A binder for this site on endonuclease III, a DNA repair enzyme from Coprothermobacter, has to meet several kinds of chemistry at once. A loop offers tryptophan and proline rings alongside polar backbone groups, while the neighbouring helices place acidic and basic side chains close together. The problem is to cover the nonpolar surface without leaving polar groups stranded.

Target sequence: MHTLISLLLAFQPDPNWWPGSSSFEIAVSAVLTQNTSWNNVSKAMERLAKSGINNWEQILKAKDLETIINPAGFYRRKATTLRELAMLMQKDPIPSREELLNVKGIGPETADSILLYALGKPEMVVDSYTYRVLRNCGLVNGPFNYEQIKQLLITTLGQDSTNVDILKRLHAAFVEVAKNYCKKKPHCVECPLNKKEGLPKESPPFNC

Starting design, a 65-residue minibinder: MSIWVLFGEAKRNPDDDDLLRRLGQAAAAQGDSQFRALMHAVEGSPDEEALRRMLERAQRLAREQ

Modelled complex:
């Protein structure tokens, strides 16, 4: 685990991987990305901006929010989630993880994405890409368990787990590796986890 | 102006150097990773390679002073 995390961080991805001009846009897009593509989210975000919806009060006042965010899919559920999130954010602009998790339609991945990327809080984001890389490298077994993997990464990082930039870089590295190298059929020969430049060659490759 | 509006307009007008410069400048103002994030947003599009070249051009135009 330590060696895998060191190789991922040596990959040096940019820590500000999440698109958005504001914490509002990042938080809204974190809700909208559920079960859809970033291409669809980008269409919905453009429509929100063109409709003059740039803050939480404007979410609550929007007459046609479902129609505006339609490109993101599941738009009735997502609109309900956005309205509940807006009420929370107006009351507490830096809500706790527990408060975010109590919003219907916000699970652990979305809550941690909001905390890390929108609010600058040191919460490790875990997703299916994280799980796939760890499973294919033989470091986790069994079904995907979000909180178990999050705790494993936090424990391995130690004091680095409080560094927002490290957590953003680690999340982005897992996604990049999963998308480009560690797919359903892993391409381990060219994978950064197998041939990391600048690291000692004595580091063994992981199981793929 | 929202980076999402600039991104949408640039996709519809990929040869408009003024739009591309504004997009690149907006991405640079948000940090270098905003360009990588926009590259992620074009992934899986039918014209992904052309959009990647557009984004690279936007970054280059923003770096010209």
């Amino acid at each position: 685990m330590h060696t895998l995390i060191s190789l991922l961080l040596a990959f040096q991805p940019d820590p500000n991987w999440w698109p958005g001009s504001s914490s509002f846009e990042i938080a809204v897009s974190a809700v909208l990305t559920q079960n859809t593509s970033w291409n669809n989210v980008s269409k919905a975000m453009e429509r929100l901006a063109k409709s003059g919806i740039n803050n939480w009060e404007q979410i609550l006042k929007a007459k046609d929010l479902e129609t505006i965010i339609n490109p993101a899919g599941f738009y009735r559920r997502k609109a309900t989630t956005l309205r509940e999130l807006a009420m929370l954010m107006q009351k507490d602009p830096i809500p706790s993880r527990e408060e975010l998790l109590n919003v219907k339609g916000i699970g652990p991945e979305t809550a941690d994405s909001i905390l890390l990327y929108a609010l600058g809080k040191p919460e490790m984001v875990v997703d299916s890409y994280t799980y796939r890389v760890l499973r294919n490298c033989g470091l986790v077994n069994g079904p995907f368990n979000y909180e178990q993997i999050k705790q494993l990464l936090i424990t391995t990082l130690g004091q680095d787990s409080t560094n927002v930039d490290i957590l953003k870089r680690l999340h982005a590295a897992f996604v990049e590796v999963a998308k480009n190298y560690c797919k359903k059929k892993p391409h381990c020969v060219e994978c950064p986890l197998n041939k990391k430049e600048g690291l000692p060659k004595e580091s063994p490759p992981f199981n793929c | 102006m929202s980076i999402w509006v600039l991104f949408g307009e640039a996709k519809r007008n990929p040869d408009d150097d003024d739009l591309l410069r504004r997009l690149g400048q907006a991405a640079a103002a948000q940090g270098d990773s905003q360009f990588r994030a926009l590259m992620h947003a074009v992934e899986g599009s039918p014209d992904e390679e052309a959009l990647r070249r557009m984004l690279e051009r936007a970054q280059r135009l923003a770096r010209e002073q």

Every structure and outcome described here comes from computation, and none from experiment.

The binder's first helix sets W4 against target P19, S42 and M45, with E9 and R12 facing the target's E46 and K50. Its third helix runs along the target loop from D14 to G20 and reaches W38 and K179. Mutations are always in the binder.

## Step 1: E9D+Q34V+S45V

For predicted binding to the target, E9D+Q34V+S45V is strongly beneficial, and the variant becomes the current lead. Binder Q34 hydrogen-bonds to the backbone of target W18 and G20, whereas V34 packs against the rings of W17 and P19. Binder V45 rests on target N39, which serine only grazes. Binder D9 keeps the salt bridge to target K50 and stays near the like-charged E46.

Nearby, binder Q30 gains a hydrogen bond to the target G20 backbone, and D32 and S33 gain bonds to D14, while some packing on S21, N16 and W17 is lost. Better nonpolar coverage may explain the gain, but no single mutation can be credited.

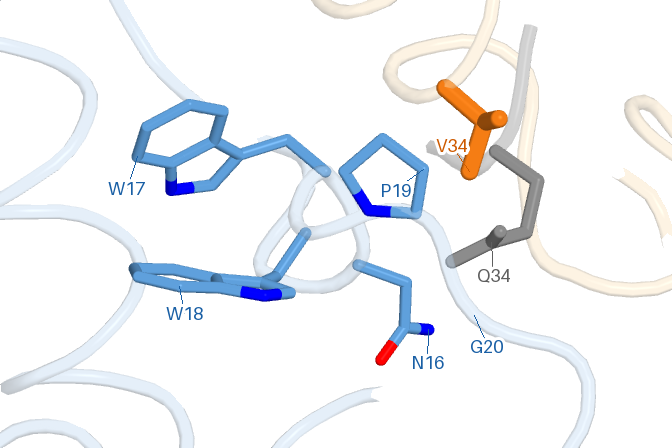
Q34V beside target W17, W18, P19 and G20, with the old side chain gray, the new one orange and target residues blue. Throughout, dashed lines are the polar contacts of just the one model drawn; only those that persist from model to model count as bonds in the text.

## Step 2: I3N

I3N is a large predicted regression from the current lead. Binder I3 lies on target G20 and hydrogen-bonds through its backbone to S21. With asparagine, no reliable binding arrangement emerges. The backbone could in principle still make its bond, so the likelier problem is a polar amide replacing a nonpolar cover for glycine.

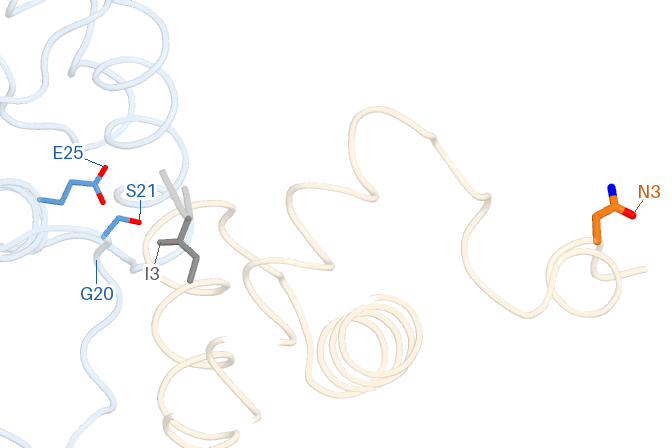
I3N, overlaid on the earlier design's pose, near target G20, S21 and E25.

## Step 3: G8K+R36H

Carrying G8K+R36H, the binder is expected to bind far worse than the current lead. Binder G8 only brushes target E46, while R36 hydrogen-bonds to target Q12 and forms a salt bridge with E176. The variant cannot be placed with confidence. Histidine lacks arginine's reach and dependable charge, and lysine adds bulk where there was none; either could be responsible.

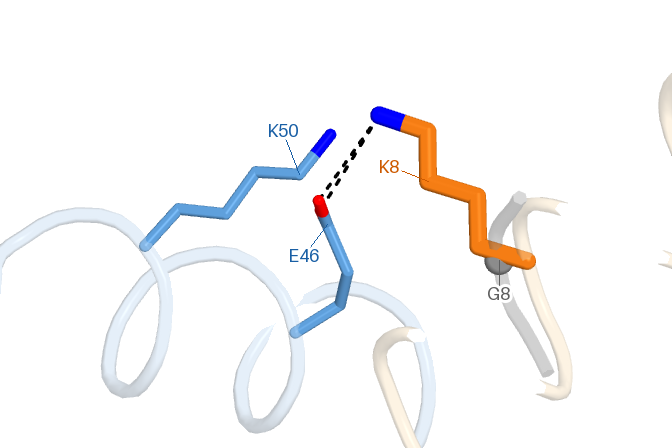
G8K beside target E46 and K50.

## Step 4: W4Y+G31N

W4Y+G31N is computed to be highly detrimental to binding. Binder W4 spans target P19, W38, S42 and M45, and G31 sits in a loop at the fringe of target D14 and N16. The variant's position on the target is uncertain. Tyrosine may fill the tryptophan site poorly, or the loop may need glycine's flexibility.

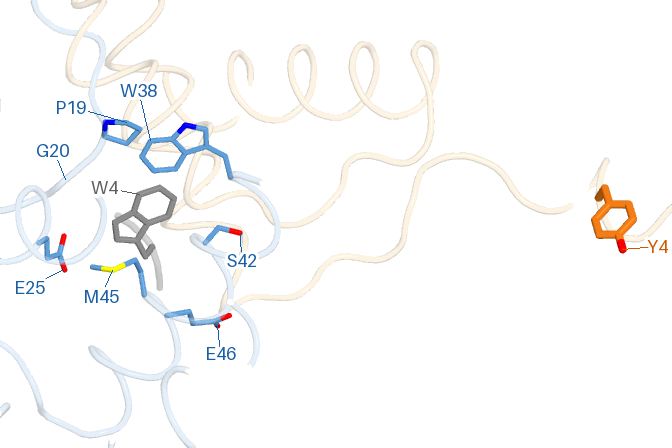
W4Y, overlaid on the earlier design's pose, among target P19, W38, S42 and M45.

## Step 5: D32P+S33A

D32P+S33A is a predicted improvement and becomes the current lead. Binder D32 and S33 both hydrogen-bond to target D14. Their replacements give up those bonds: P32 packs on D14, and A33 keeps serine's packing on D14 and W17. Proline often suits the start of a helix, and here it also removes a negative charge beside a target aspartate. Either effect could outweigh the lost bonds.

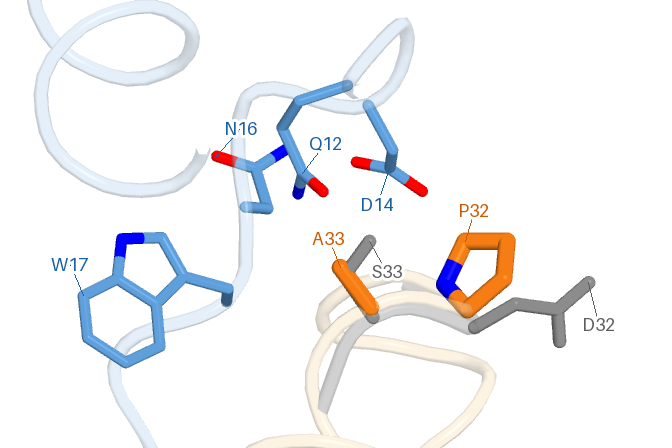
D32P+S33A beside target Q12, D14, N16 and W17.

## Step 6: A33M

With A33M, the binder is modelled to bind far worse than the current lead. Methionine retains alanine's contacts with target D14 and W17 and extends to Q12, while binder R36 loses its hydrogen bond to that glutamine. The longer side chain may crowd this corner in the present surroundings. Touching more of the target is no guarantee of a better fit.

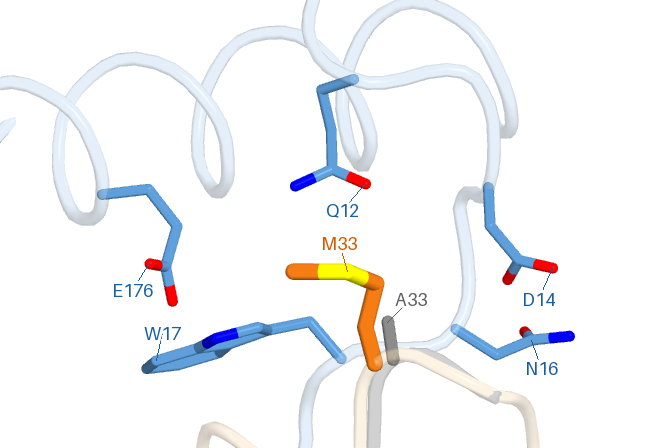
A33M near target Q12, D14, W17 and E176.

## Step 7: H40V

For predicted binding, H40V is about neutral, and the current lead stands. Binder H40 at this stage hydrogen-bonds to target E176 and packs on E176 and K179. Valine gives up these contacts and leans on target W38. The position borders both charged and aromatic surface, so one kind of contact apparently compensates for the other.

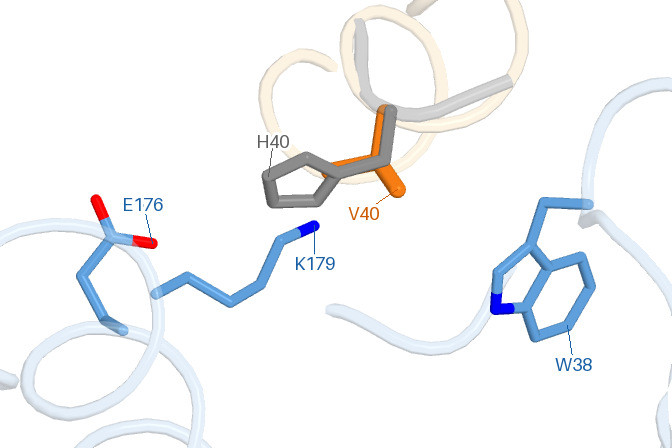
H40V among target W38, E176 and K179.

## Step 8: D9Y+V34I

D9Y+V34I falls far behind the current lead in the prediction. Binder Y9 packs on target K50, escaping the repulsion from E46 but forfeiting aspartate's salt bridge. At binder position 34, valine's contact with target P19 gives way to isoleucine's with W17. The lost charge pair and the shifted packing are both plausible costs, and this step cannot separate them.

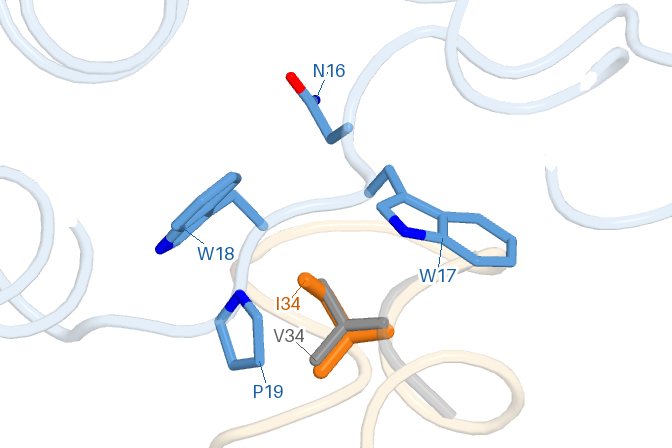
V34I beside target N16, W17, W18 and P19.

## Step 9: A33V+H40Y

Carrying A33V+H40Y, the binder is predicted to bind much worse than the current lead. Binder V33 touches target D14 and W17, as alanine does. Binder Y40 preserves the hydrogen bond to target E176 and the contact with K179, but shifts its other packing from E176 to W17. Binder R36 again loses its bond to target Q12. These modest changes hardly explain so large a drop, although two bulkier residues may compete for room around W17.

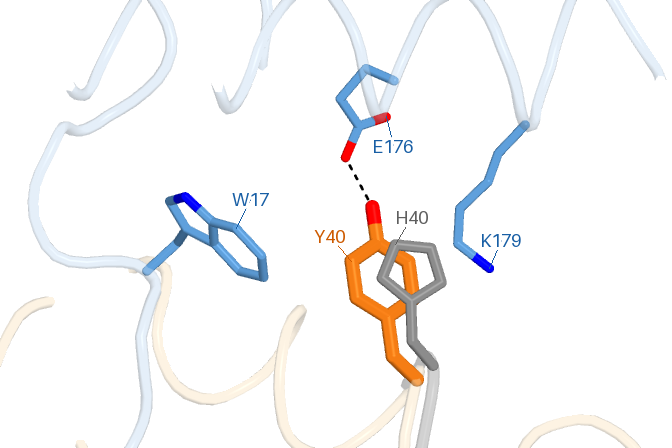
H40Y among target W17, E176 and K179.

## Step 10: A28L

A28L is beneficial for computed binding, and the variant becomes the current lead. Neither alanine nor leucine at this position in the binder's second helix makes a steady contact with the target. Elsewhere, binder R36 gains packing on target F11, and H40 on target W38. The effect seems indirect, perhaps through a change in how the binder's helices sit together.

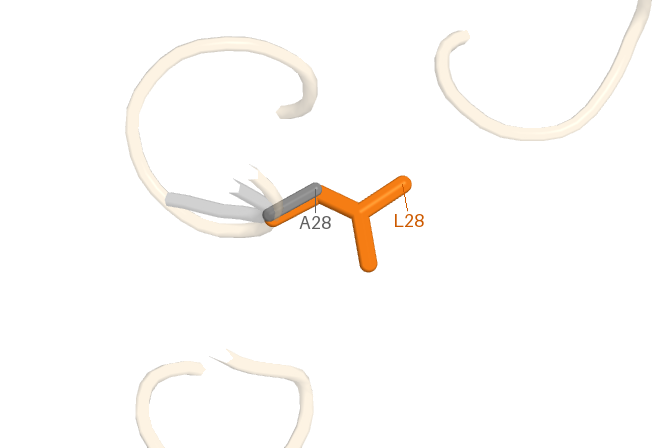
A28L, with no target residue close enough to be drawn.

## Step 11: G8L

G8L marks a steep predicted decline from the current lead. Binder G8 scarcely meets target E46, yet leucine here leaves the complex without a dependable model. Together with the lysine variant in step 3, this suggests that the first helix approaches the target too closely for a large side chain. A residue with little contact may be valuable for the space it leaves.

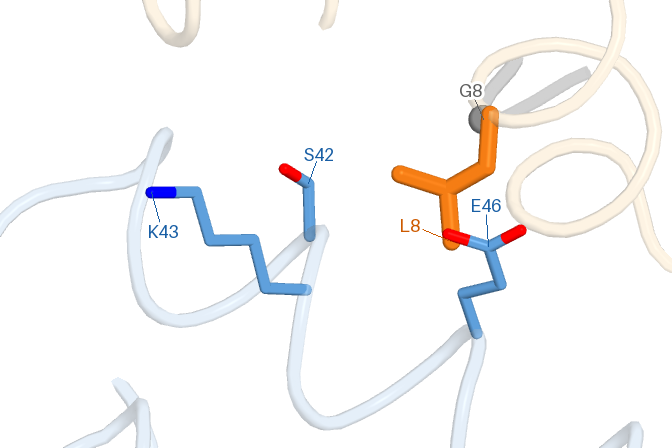
G8L, overlaid on the earlier design's pose, near target S42, K43 and E46.

## Step 12: A33Q+H40Y

With A33Q+H40Y, the binder is expected to bind worse than the current lead. Binder Q33 adds target Q12 to alanine's contacts. Binder Y40 keeps the hydrogen bond to target E176 and the contact with K179, but trades packing on W38 and E176 for W17. Binder R36 slips off target F11, and L38 off P19. Added bulk may unseat the third helix, but since tyrosine again arrives with a larger residue at 33, its own share is unknown.

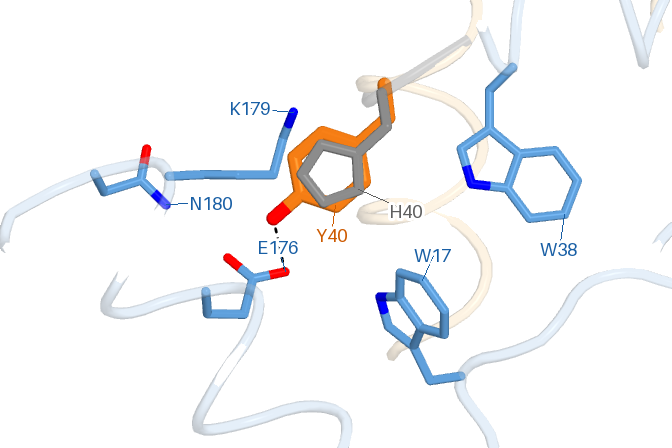
H40Y among target W17, W38, E176 and K179.

## Step 13: A33M+A37G+E43D

For modelled binding, A33M+A37G+E43D is roughly neutral, so the current lead stays. Binder M33 packs on target D14 and W17 without reaching Q12. Binder G37 keeps little of alanine's contact with target W17 and P19, and D43 retains the salt bridge to K179. Binder V34 and H40 gain contact with target W17, and H40 moves its hydrogen bond from E176 to K179.

Methionine, so costly alone in step 6, is tolerated here. Glycine may make room for it, though E43D and A28L are also present. Binder R36 loses both target F11 and its bond to Q12, so losing that bond cannot by itself account for the earlier declines.

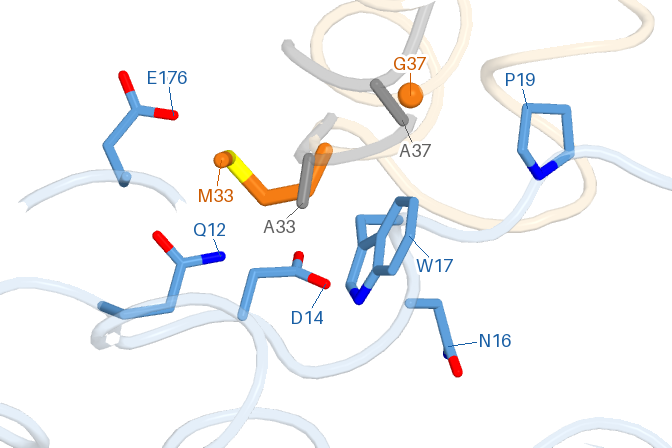
A33M+A37G beside target D14, W17 and P19.

## Step 14: A33S

A33S brings essentially no predicted change from the current lead, which is retained. Binder S33 keeps the packing on target D14 and W17 and adds hydrogen bonds to Q12 and D14. These bonds may only repay the cost of stripping water from the hydroxyl. Since serine and alanine perform alike, proline is the likelier source of the gain in step 5.

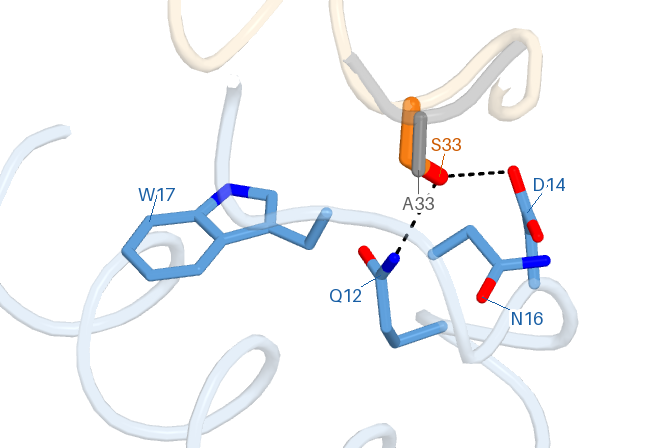
A33S beside target Q12, D14, N16 and W17.

## Step 15: D9E+A33Q+L38K

Carrying D9E+A33Q+L38K, the binder is computed to bind far worse than the current lead. No trustworthy complex is obtained, so the new contacts are unknown. Glutamate at binder position 9 already pairs with target K50 in the starting design, making it the least suspect mutation. Binder Q33 enlarges the residue against target D14 and W17, and K38 puts a charge where leucine covers target P19; either may be disruptive.

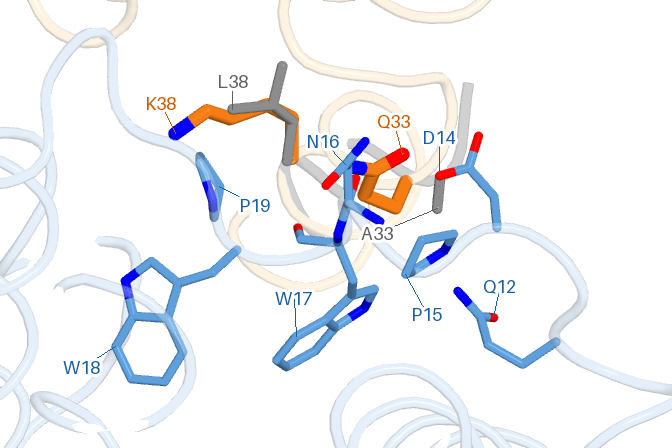
A33Q+L38K, overlaid on the earlier design's pose, along target D14, W17 and P19.

## What the target asks of a binder

The best design overall comes from step 10 and carries E9D+A28L+D32P+S33A+Q34V+S45V. It is predicted to bind far better than the starting design, with a confidently modelled interface.

Final sequence: MSIWVLFGDAKRNPDDDDLLRRLGQAALAQGPAVFRALMHAVEGVPDEEALRRMLERAQRLAREQ

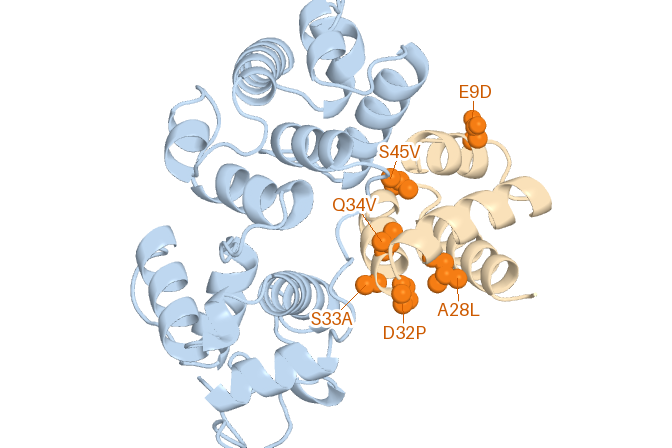
The whole final complex, with the target pale blue, the binder pale orange and side chains that differ from the start as orange spheres.

The predictions favor a closely fitted nonpolar centre. Binder I3 covers target G20, W4 spans P19, W38, S42 and M45, and V34, A37 and L38 gather on the loop around P19. Binder V45 adds packing on target N39. Proline suits binder position 32 beside target D14, and leucine at 28 appears to help from outside the interface.

Around this centre, the favored design pairs its charges: binder D9 with target K50, R12 with E46, and E43 with K179. Binder R36 reaches target F11, Q12 and E176. Binder position 40 accepts either histidine, bonding to target E176, or valine, packing on W38.

The predictions also favor glycine at binder position 8 and alanine or serine at 33. They argue against a polar amide at 3, a large side chain at 8, and bulk at 33 without compensating changes. Replacing W4, G31, R36 or L38, or putting tyrosine at 9 or 40, calls for caution, although those changes are seen only in combination with others.